User: This site on a YecA family protein mixes exposed hydrophobic side chains with many acidic ones. How does a binder cover the greasy surface without stranding those charges away from water?
The target is: MSEPSLVYERFERELASADIESSGAEVHGIICGLLCAGQSDAYAVLLRELLPDSPGDDLLARECTNSLRKLFDETEAAIDGPGLGFSPFMPEEEKSLKVRARAVSEWCQGFLYGIGIAGVDPEGQLSEETREALNDLIEITRMDVDALEESDEDEDVLVEVGEFLWVAAMLVHEEIVHGPK
The starting minibinder is: RRRRSRSFIALMRRLVRRQIRRALAADGDEGLITEEEFERLVDAQVDRFARIFDRAADWLARRFRR

Computed backbone of the complex, before any changes:
Amino acid sequence: MSEPSLVYERFERELASADIESSGAEVHGIICGLLCAGQSDAYAVLLRELLPDSPGDDLLARECTNSLRKLFDETEAAIDGPGLGFSPFMPEEEKSLKVRARAVSEWCQGFLYGIGIAGVDPEGQLSEETREALNDLIEITRMDVDALEESDEDEDVLVEVGEFLWVAAMLVHEEIVHGPK
Amino acid sequence: RRRRSRSFIALMRRLVRRQIRRALAADGDEGLITEEEFERLVDAQVDRFARIFDRAADWLARRFRR
Repeated sequence: MSEPSLVYERFERELASADIESSGAEVHGIICGLLCAGQSDAYAVLLRELLPDSPGDDLLARECTNSLRKLFDETEAAIDGPGLGFSPFMPEEEKSLKVRARAVSEWCQGFLYGIGIAGVDPEGQLSEETREALNDLIEITRMDVDALEESDEDEDVLVEVGEFLWVAAMLVHEEIVHGPK
Repeated sequence: RRRRSRSFIALMRRLVRRQIRRALAADGDEGLITEEEFERLVDAQVDRFARIFDRAADWLARRFRR
């Protein structure tokens, strides 16, 4: 049997069952931040930041870490592979604007956290243009999601914002990991 | 009105070149297209990403006003 695709709602349930407070989008953001920053032993760092002191034989913790490994491996392959069309791990499109916008904000929080713990110094390591993209992510984390009203324009823009997030992450990766010698 | 700098475009182009080469290698197509065809794919994708950035910037400006 081929491995099933990760389902966002199930992943969120697994995180909650393992007593992890982060949302699925935030976790994916952290993964992207660590990988784009070239963090040594990024998966071990991810687990250290997310997992409580739980026993290793807990079935719920095992299910969660299996899904974390799968998400991590898929993300790493997308960053290192042909995945220009890859996008952040997000709630399904039928969810409300508020739910999806909150996930976008949480992804940005996770990404910024991940590059921060990896020790990225934006002023010393990134171009002005990439720093501007990061400032956009910071602004998104400050969005008052509860004040959003349903809007067809905002529904369309949120799809493109997801693409923007991925491209912004790839710019960071390009400069940190593949920057000129 | 758009003011994407030359350095932004150069950085984006470097990223896009890498990703398109990986995509072509994954499909077994590296030897099947000319350098000119490759550069056209790169130009198109860079333009697409620049438009995504512009639209995101416009949306943020409407929401948060700097």

Reply: It starts with two helices that present hydrophobic residues flanked by arginines. All structures and binding effects here are computed, not measured. Residues I number above 66 belong to the target, the rest to the binder.

User: What happens with A to K at position 23 and L to K at position 60?

Reply: The mutant underperforms the start in silico. K23, in the first helix, only grazes target P82, where alanine packed. K60, in the second, forms a salt bridge with D136 but loses leucine's contact with I140. The new charge pair may not repay the lost packing, though either substitution could be responsible.

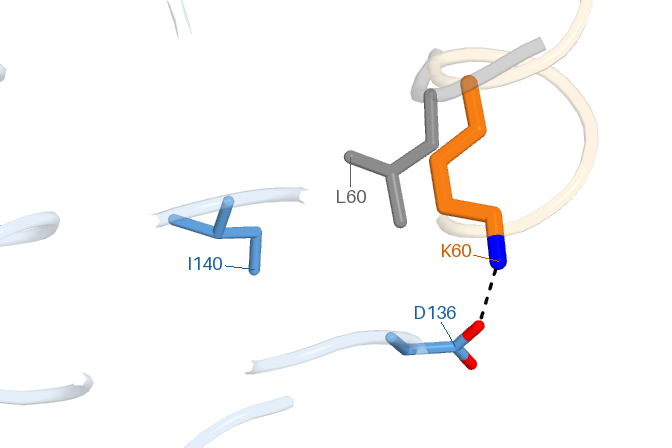
L to K at binder position 60 near target D136 and I140, with the old side chain gray, the new one orange and target residues blue. The close-ups each come from a single predicted structure, whose polar contacts are dashed; some don't hold up in repeat predictions, and the text doesn't count them.

User: And S to A at position 5 with F to L at position 64?

Reply: This pair is predicted to be damaging. Alanine in the opening loop lacks the hydroxyl that hydrogen-bonded to target E129. L64 keeps phenylalanine's contact with M143 and adds E139, so the lost bond is a plausible cause.

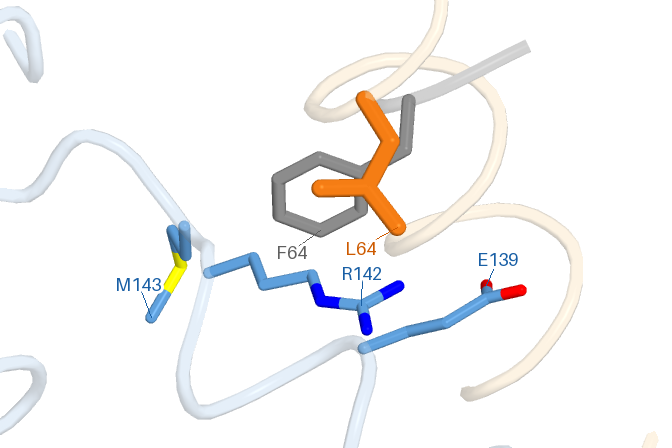
F to L at position 64, with target E139, R142 and M143.

User: What about M to A at position 12 and W to L at position 59?

Reply: In silico, it underperforms. M12 lay against target V167 and L171, whereas alanine hardly reaches L171. Leucine retains V157 and adds E160, but gives up tryptophan's contacts with M143 and V161 and its hydrogen bond to D154. Shrinking both probably leaves hydrophobic surface uncovered.

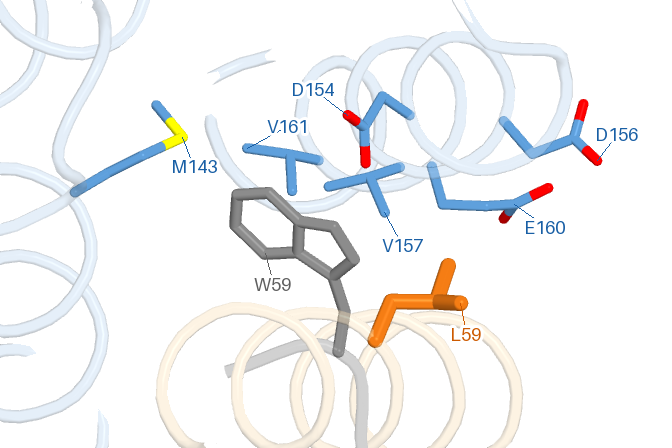
W to L at position 59, with target M143, D154, V157, E160 and V161.

User: How does R to K at position 22 fare?

Reply: It outperforms the start in silico and becomes the working design. At the target's loop, lysine keeps the hydrogen bond to the D80 backbone and packing on P82, while dropping arginine's other contacts. Elsewhere, R4 gains salt bridges to E132 and D136, and L11 meets E129. The benefit may therefore come from a shift in how the binder sits.

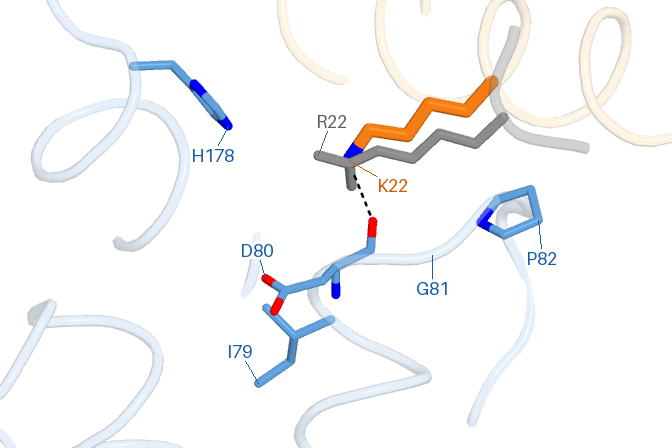
R to K at position 22, beside target I79, D80, G81 and P82.

User: What of R to E at position 18 with R to Y at position 55?

Reply: The prediction is severely damaging, and no reliable bound arrangement emerges. R18 paired with target E174, and R55 with E160. Both positive charges disappear, and a glutamate near E174 would likely be repelled.

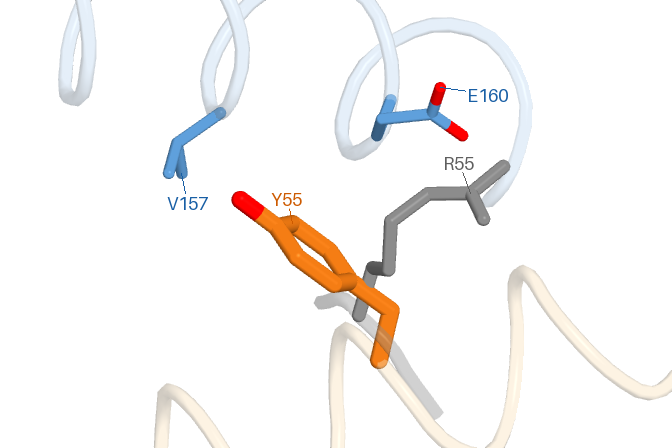
R to Y at position 55, with target V157 and E160.

User: And L to I at position 15 with K to T at position 22?

Reply: This mutant underperforms the working design in silico. I15 touches the same target residues as leucine: M170, L171 and E174. The shorter T22 rests on G81 and P82 without bonding to the D80 backbone, and Q19 also loses its bonds to that loop. Looser anchoring there may explain the result.

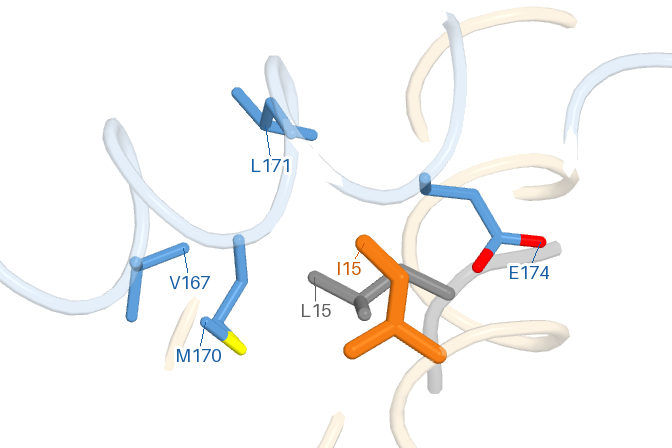
L to I at position 15, with target M170, L171 and E174.

User: What does F to Y at position 8 do?

Reply: It is predicted to be damaging. Early in the first helix, phenylalanine touched target E129, E132 and L171, but tyrosine keeps only E129. The added hydroxyl may prevent the rigid ring from settling in the same place.

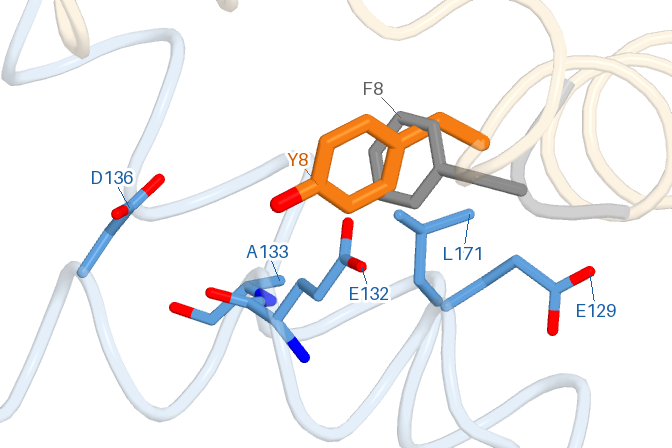
F to Y at position 8, with target E129, E132 and L171.

User: How about R to W at position 14 and A to T at position 26?

Reply: It underperforms by a wide margin in silico, with no dependable placement on the target. A26 only brushed P82, while R14 formed a salt bridge with E174. Trading that charge for a bulky ring is the likelier cause, though neither substitution is tested alone.

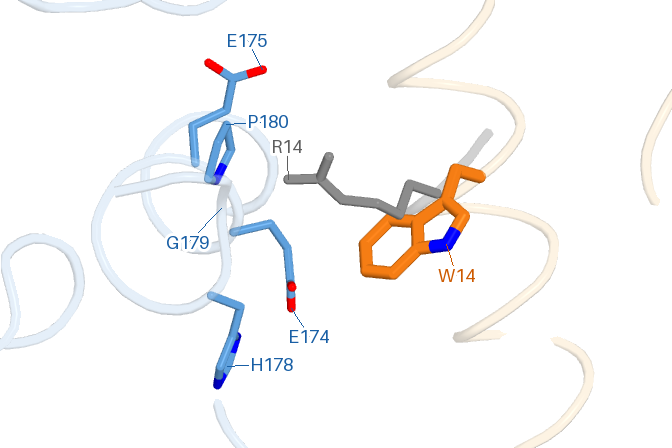
R to W at position 14, with target E174, E175 and H178.

User: And F to K at position 8 with F to Y at position 49?

Reply: Together they are predicted to be advantageous, and both enter the working design. K8 exchanges the ring's packing for a salt bridge to target E128. Y49, in the second helix, keeps V167 but loses L84. The backbones of L11 and M12 now hydrogen-bond to E129, while R4 loses its salt bridges and S7 its bond. This rearrangement may suit the acidic edge, but the credit cannot be divided.

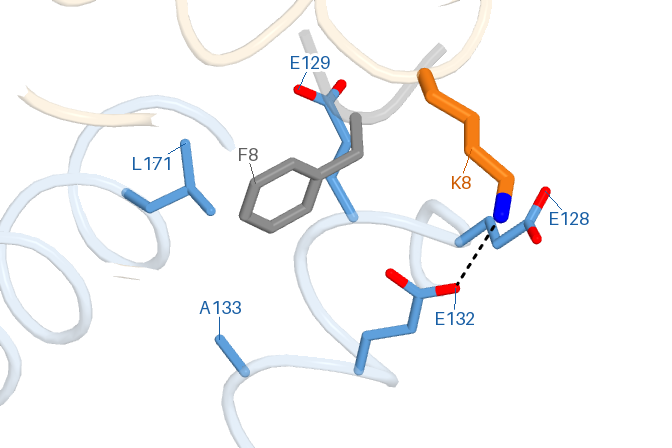
F to K at position 8, with target E128, E129, E132 and L171.

User: What comes of K to P at position 8 and Y to M at position 49?

Reply: The mutant underperforms heavily in silico. M49 keeps target V167 and adds W166. P8 touches E129, but the E128 salt bridge and both backbone bonds to E129 vanish. Proline restricts the backbone and lacks an amide hydrogen, so it may distort this stretch.

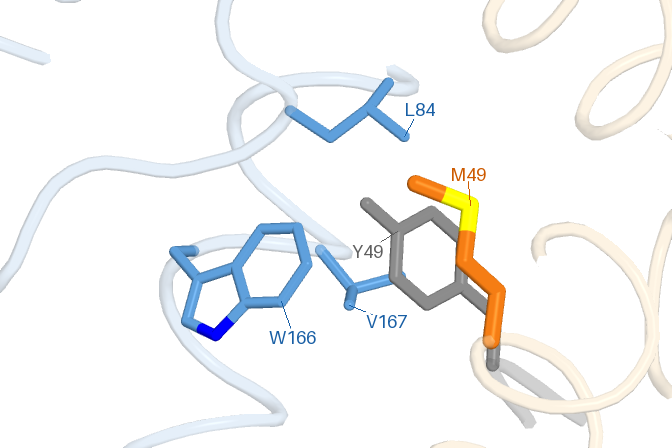
Y to M at position 49, with target L84, W166 and V167.

User: And K to N at position 8 with L to N at position 60?

Reply: These are predicted to be tolerated, leaving the working design unchanged. N8 touches target E129 instead of pairing with E128, so that salt bridge seems dispensable. N60 loses I140 but hydrogen-bonds to the D136 backbone, which may compensate.

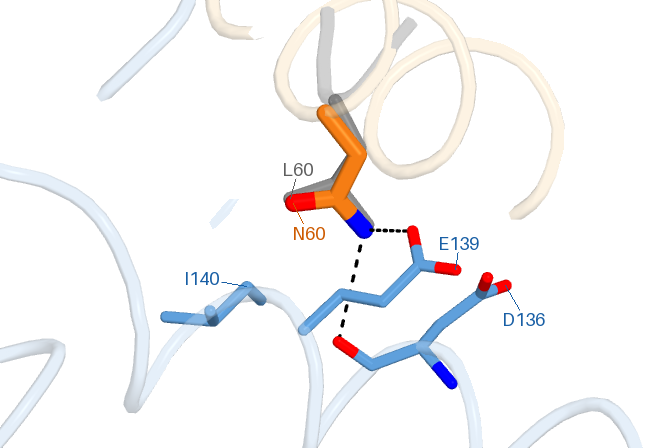
L to N at position 60, with target D136, E139 and I140.

User: What about L to I at position 60 and F to V at position 64?

Reply: This mutant outperforms the working design in silico and replaces it. I60 keeps target D136, E139 and I140, while V64 keeps E139 and R142 and adds M143. Nearby, W59 gains I140 and R65 pairs with E139. The two branched side chains may let the helix end nestle closer.

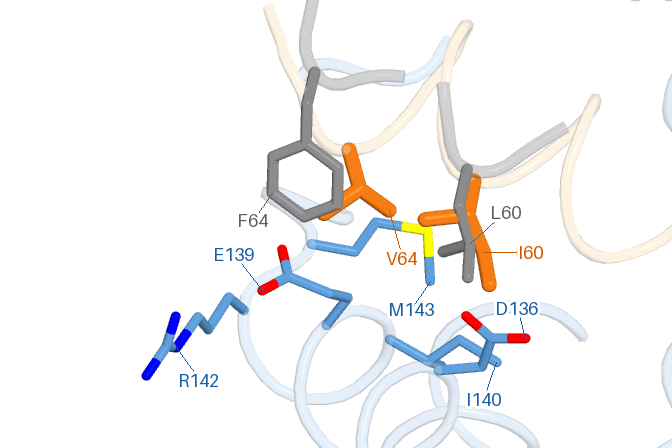
L to I at position 60 and F to V at position 64, with target D136, E139, I140, R142 and M143.

User: How do Y to V at position 49 and R to F at position 55 fare?

Reply: The predicted outcome is essentially unchanged, so neither is kept. Valine still covers target V167. F55 replaces the E160 salt bridge with packing on V157 while still touching E160. A ring is thus acceptable here, hinting that the charge reversal at position 18 drove the earlier collapse.

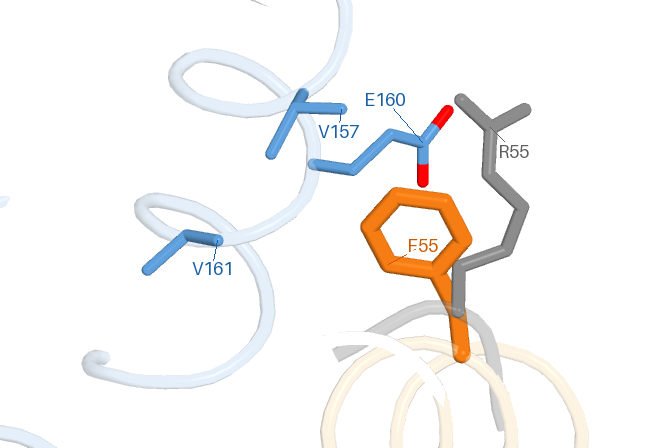
R to F at position 55, with target V157, E160 and V161.

User: And A to E at position 26 with R to P at position 65?

Reply: In silico the pair is tolerated, without a gain. E26 reaches target P82, where alanine had no lasting contact. P65 loses the E139 salt bridge and merely skims R142, M143 and D144. Proline is probably easier to accommodate in this terminal loop.

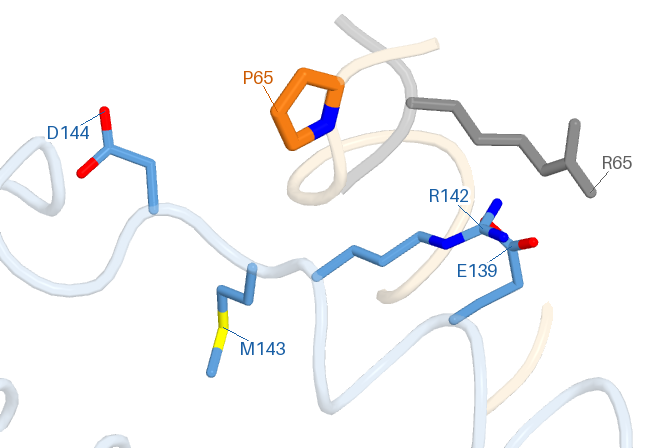
R to P at position 65, with target E139, R142, M143 and D144.

User: What does R to N at position 63 do?

Reply: It is predicted to be neutral, and arginine stays. Asparagine turns the salt bridge with target D154 into a hydrogen bond and touches L148, suggesting that an uncharged donor suffices.

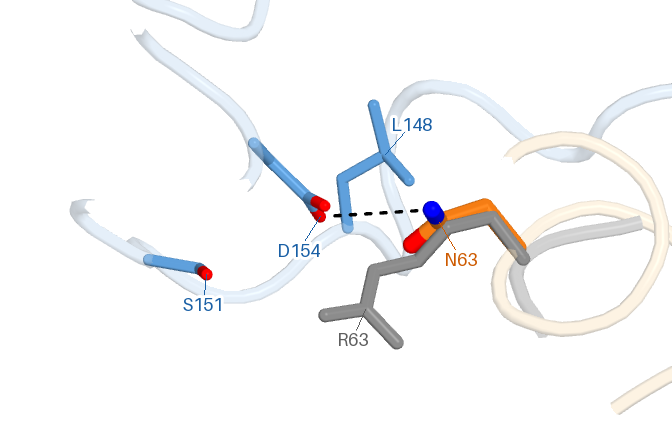
R to N at position 63, with target L148, S151 and D154.

User: And L to A at position 11 with R to Y at position 63?

Reply: These too are predicted to be tolerated, and are not carried forward. A11 loses target L171 and E174 but keeps E175 and its backbone bond to E129. Y63 hydrogen-bonds to D154 in place of the salt bridge and adds M143 and L148, possibly offsetting the loss.

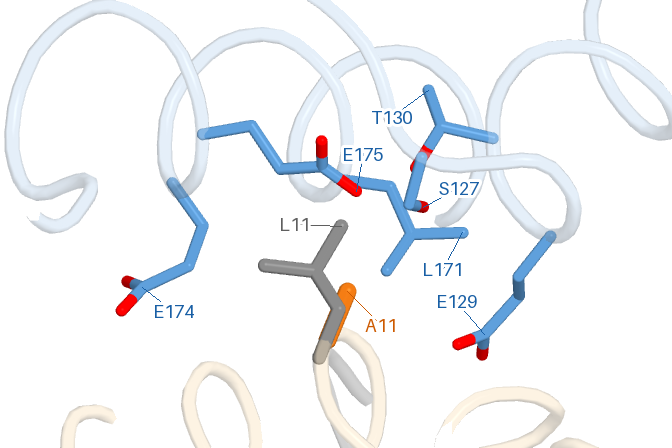
L to A at position 11, with target E129, L171, E174 and E175.

User: Which design comes out best?

Reply: The one combining K8, K22, Y49, I60 and V64, which far outperforms the start in silico and has a confidently predicted interface.
Its sequence is: RRRRSRSKIALMRRLVRRQIRKALAADGDEGLITEEEFERLVDAQVDRYARIFDRAADWIARRVRR

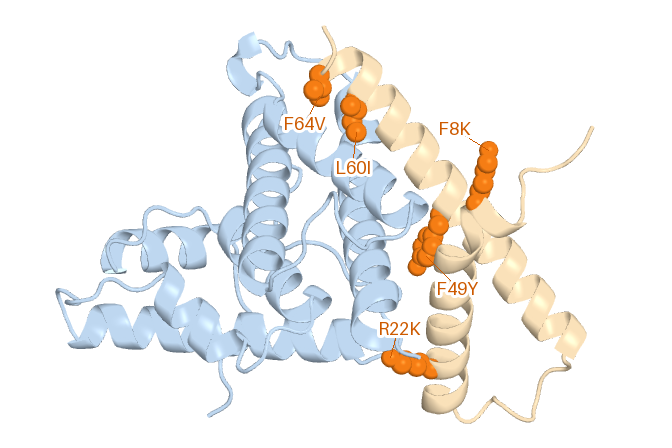
The whole final complex, with the target pale blue, the binder pale orange and side chains that differ from the start as orange spheres.

User: So what does this target want from a binder?

Reply: The predictions favor a hydrophobic center: binder M12, L15, I52 and F53 over target F164, V167, M170 and L171, with a large W59 spanning I140, M143 and V161. The compact I60 and V64 work well together beside it.

Around the edge, they favor R14 and R18 facing E174, K22 bonding to the D80 backbone, and the binder backbone at positions 11 and 12 bonding to E129. Position 8 accepts lysine or asparagine, and positions 49, 55, 63 and 65 allow some variety.

They disfavor tyrosine at position 8 and, on evidence from paired substitutions, proline there, shrinking positions 12 and 59 together, and removing either positive charge beside E174.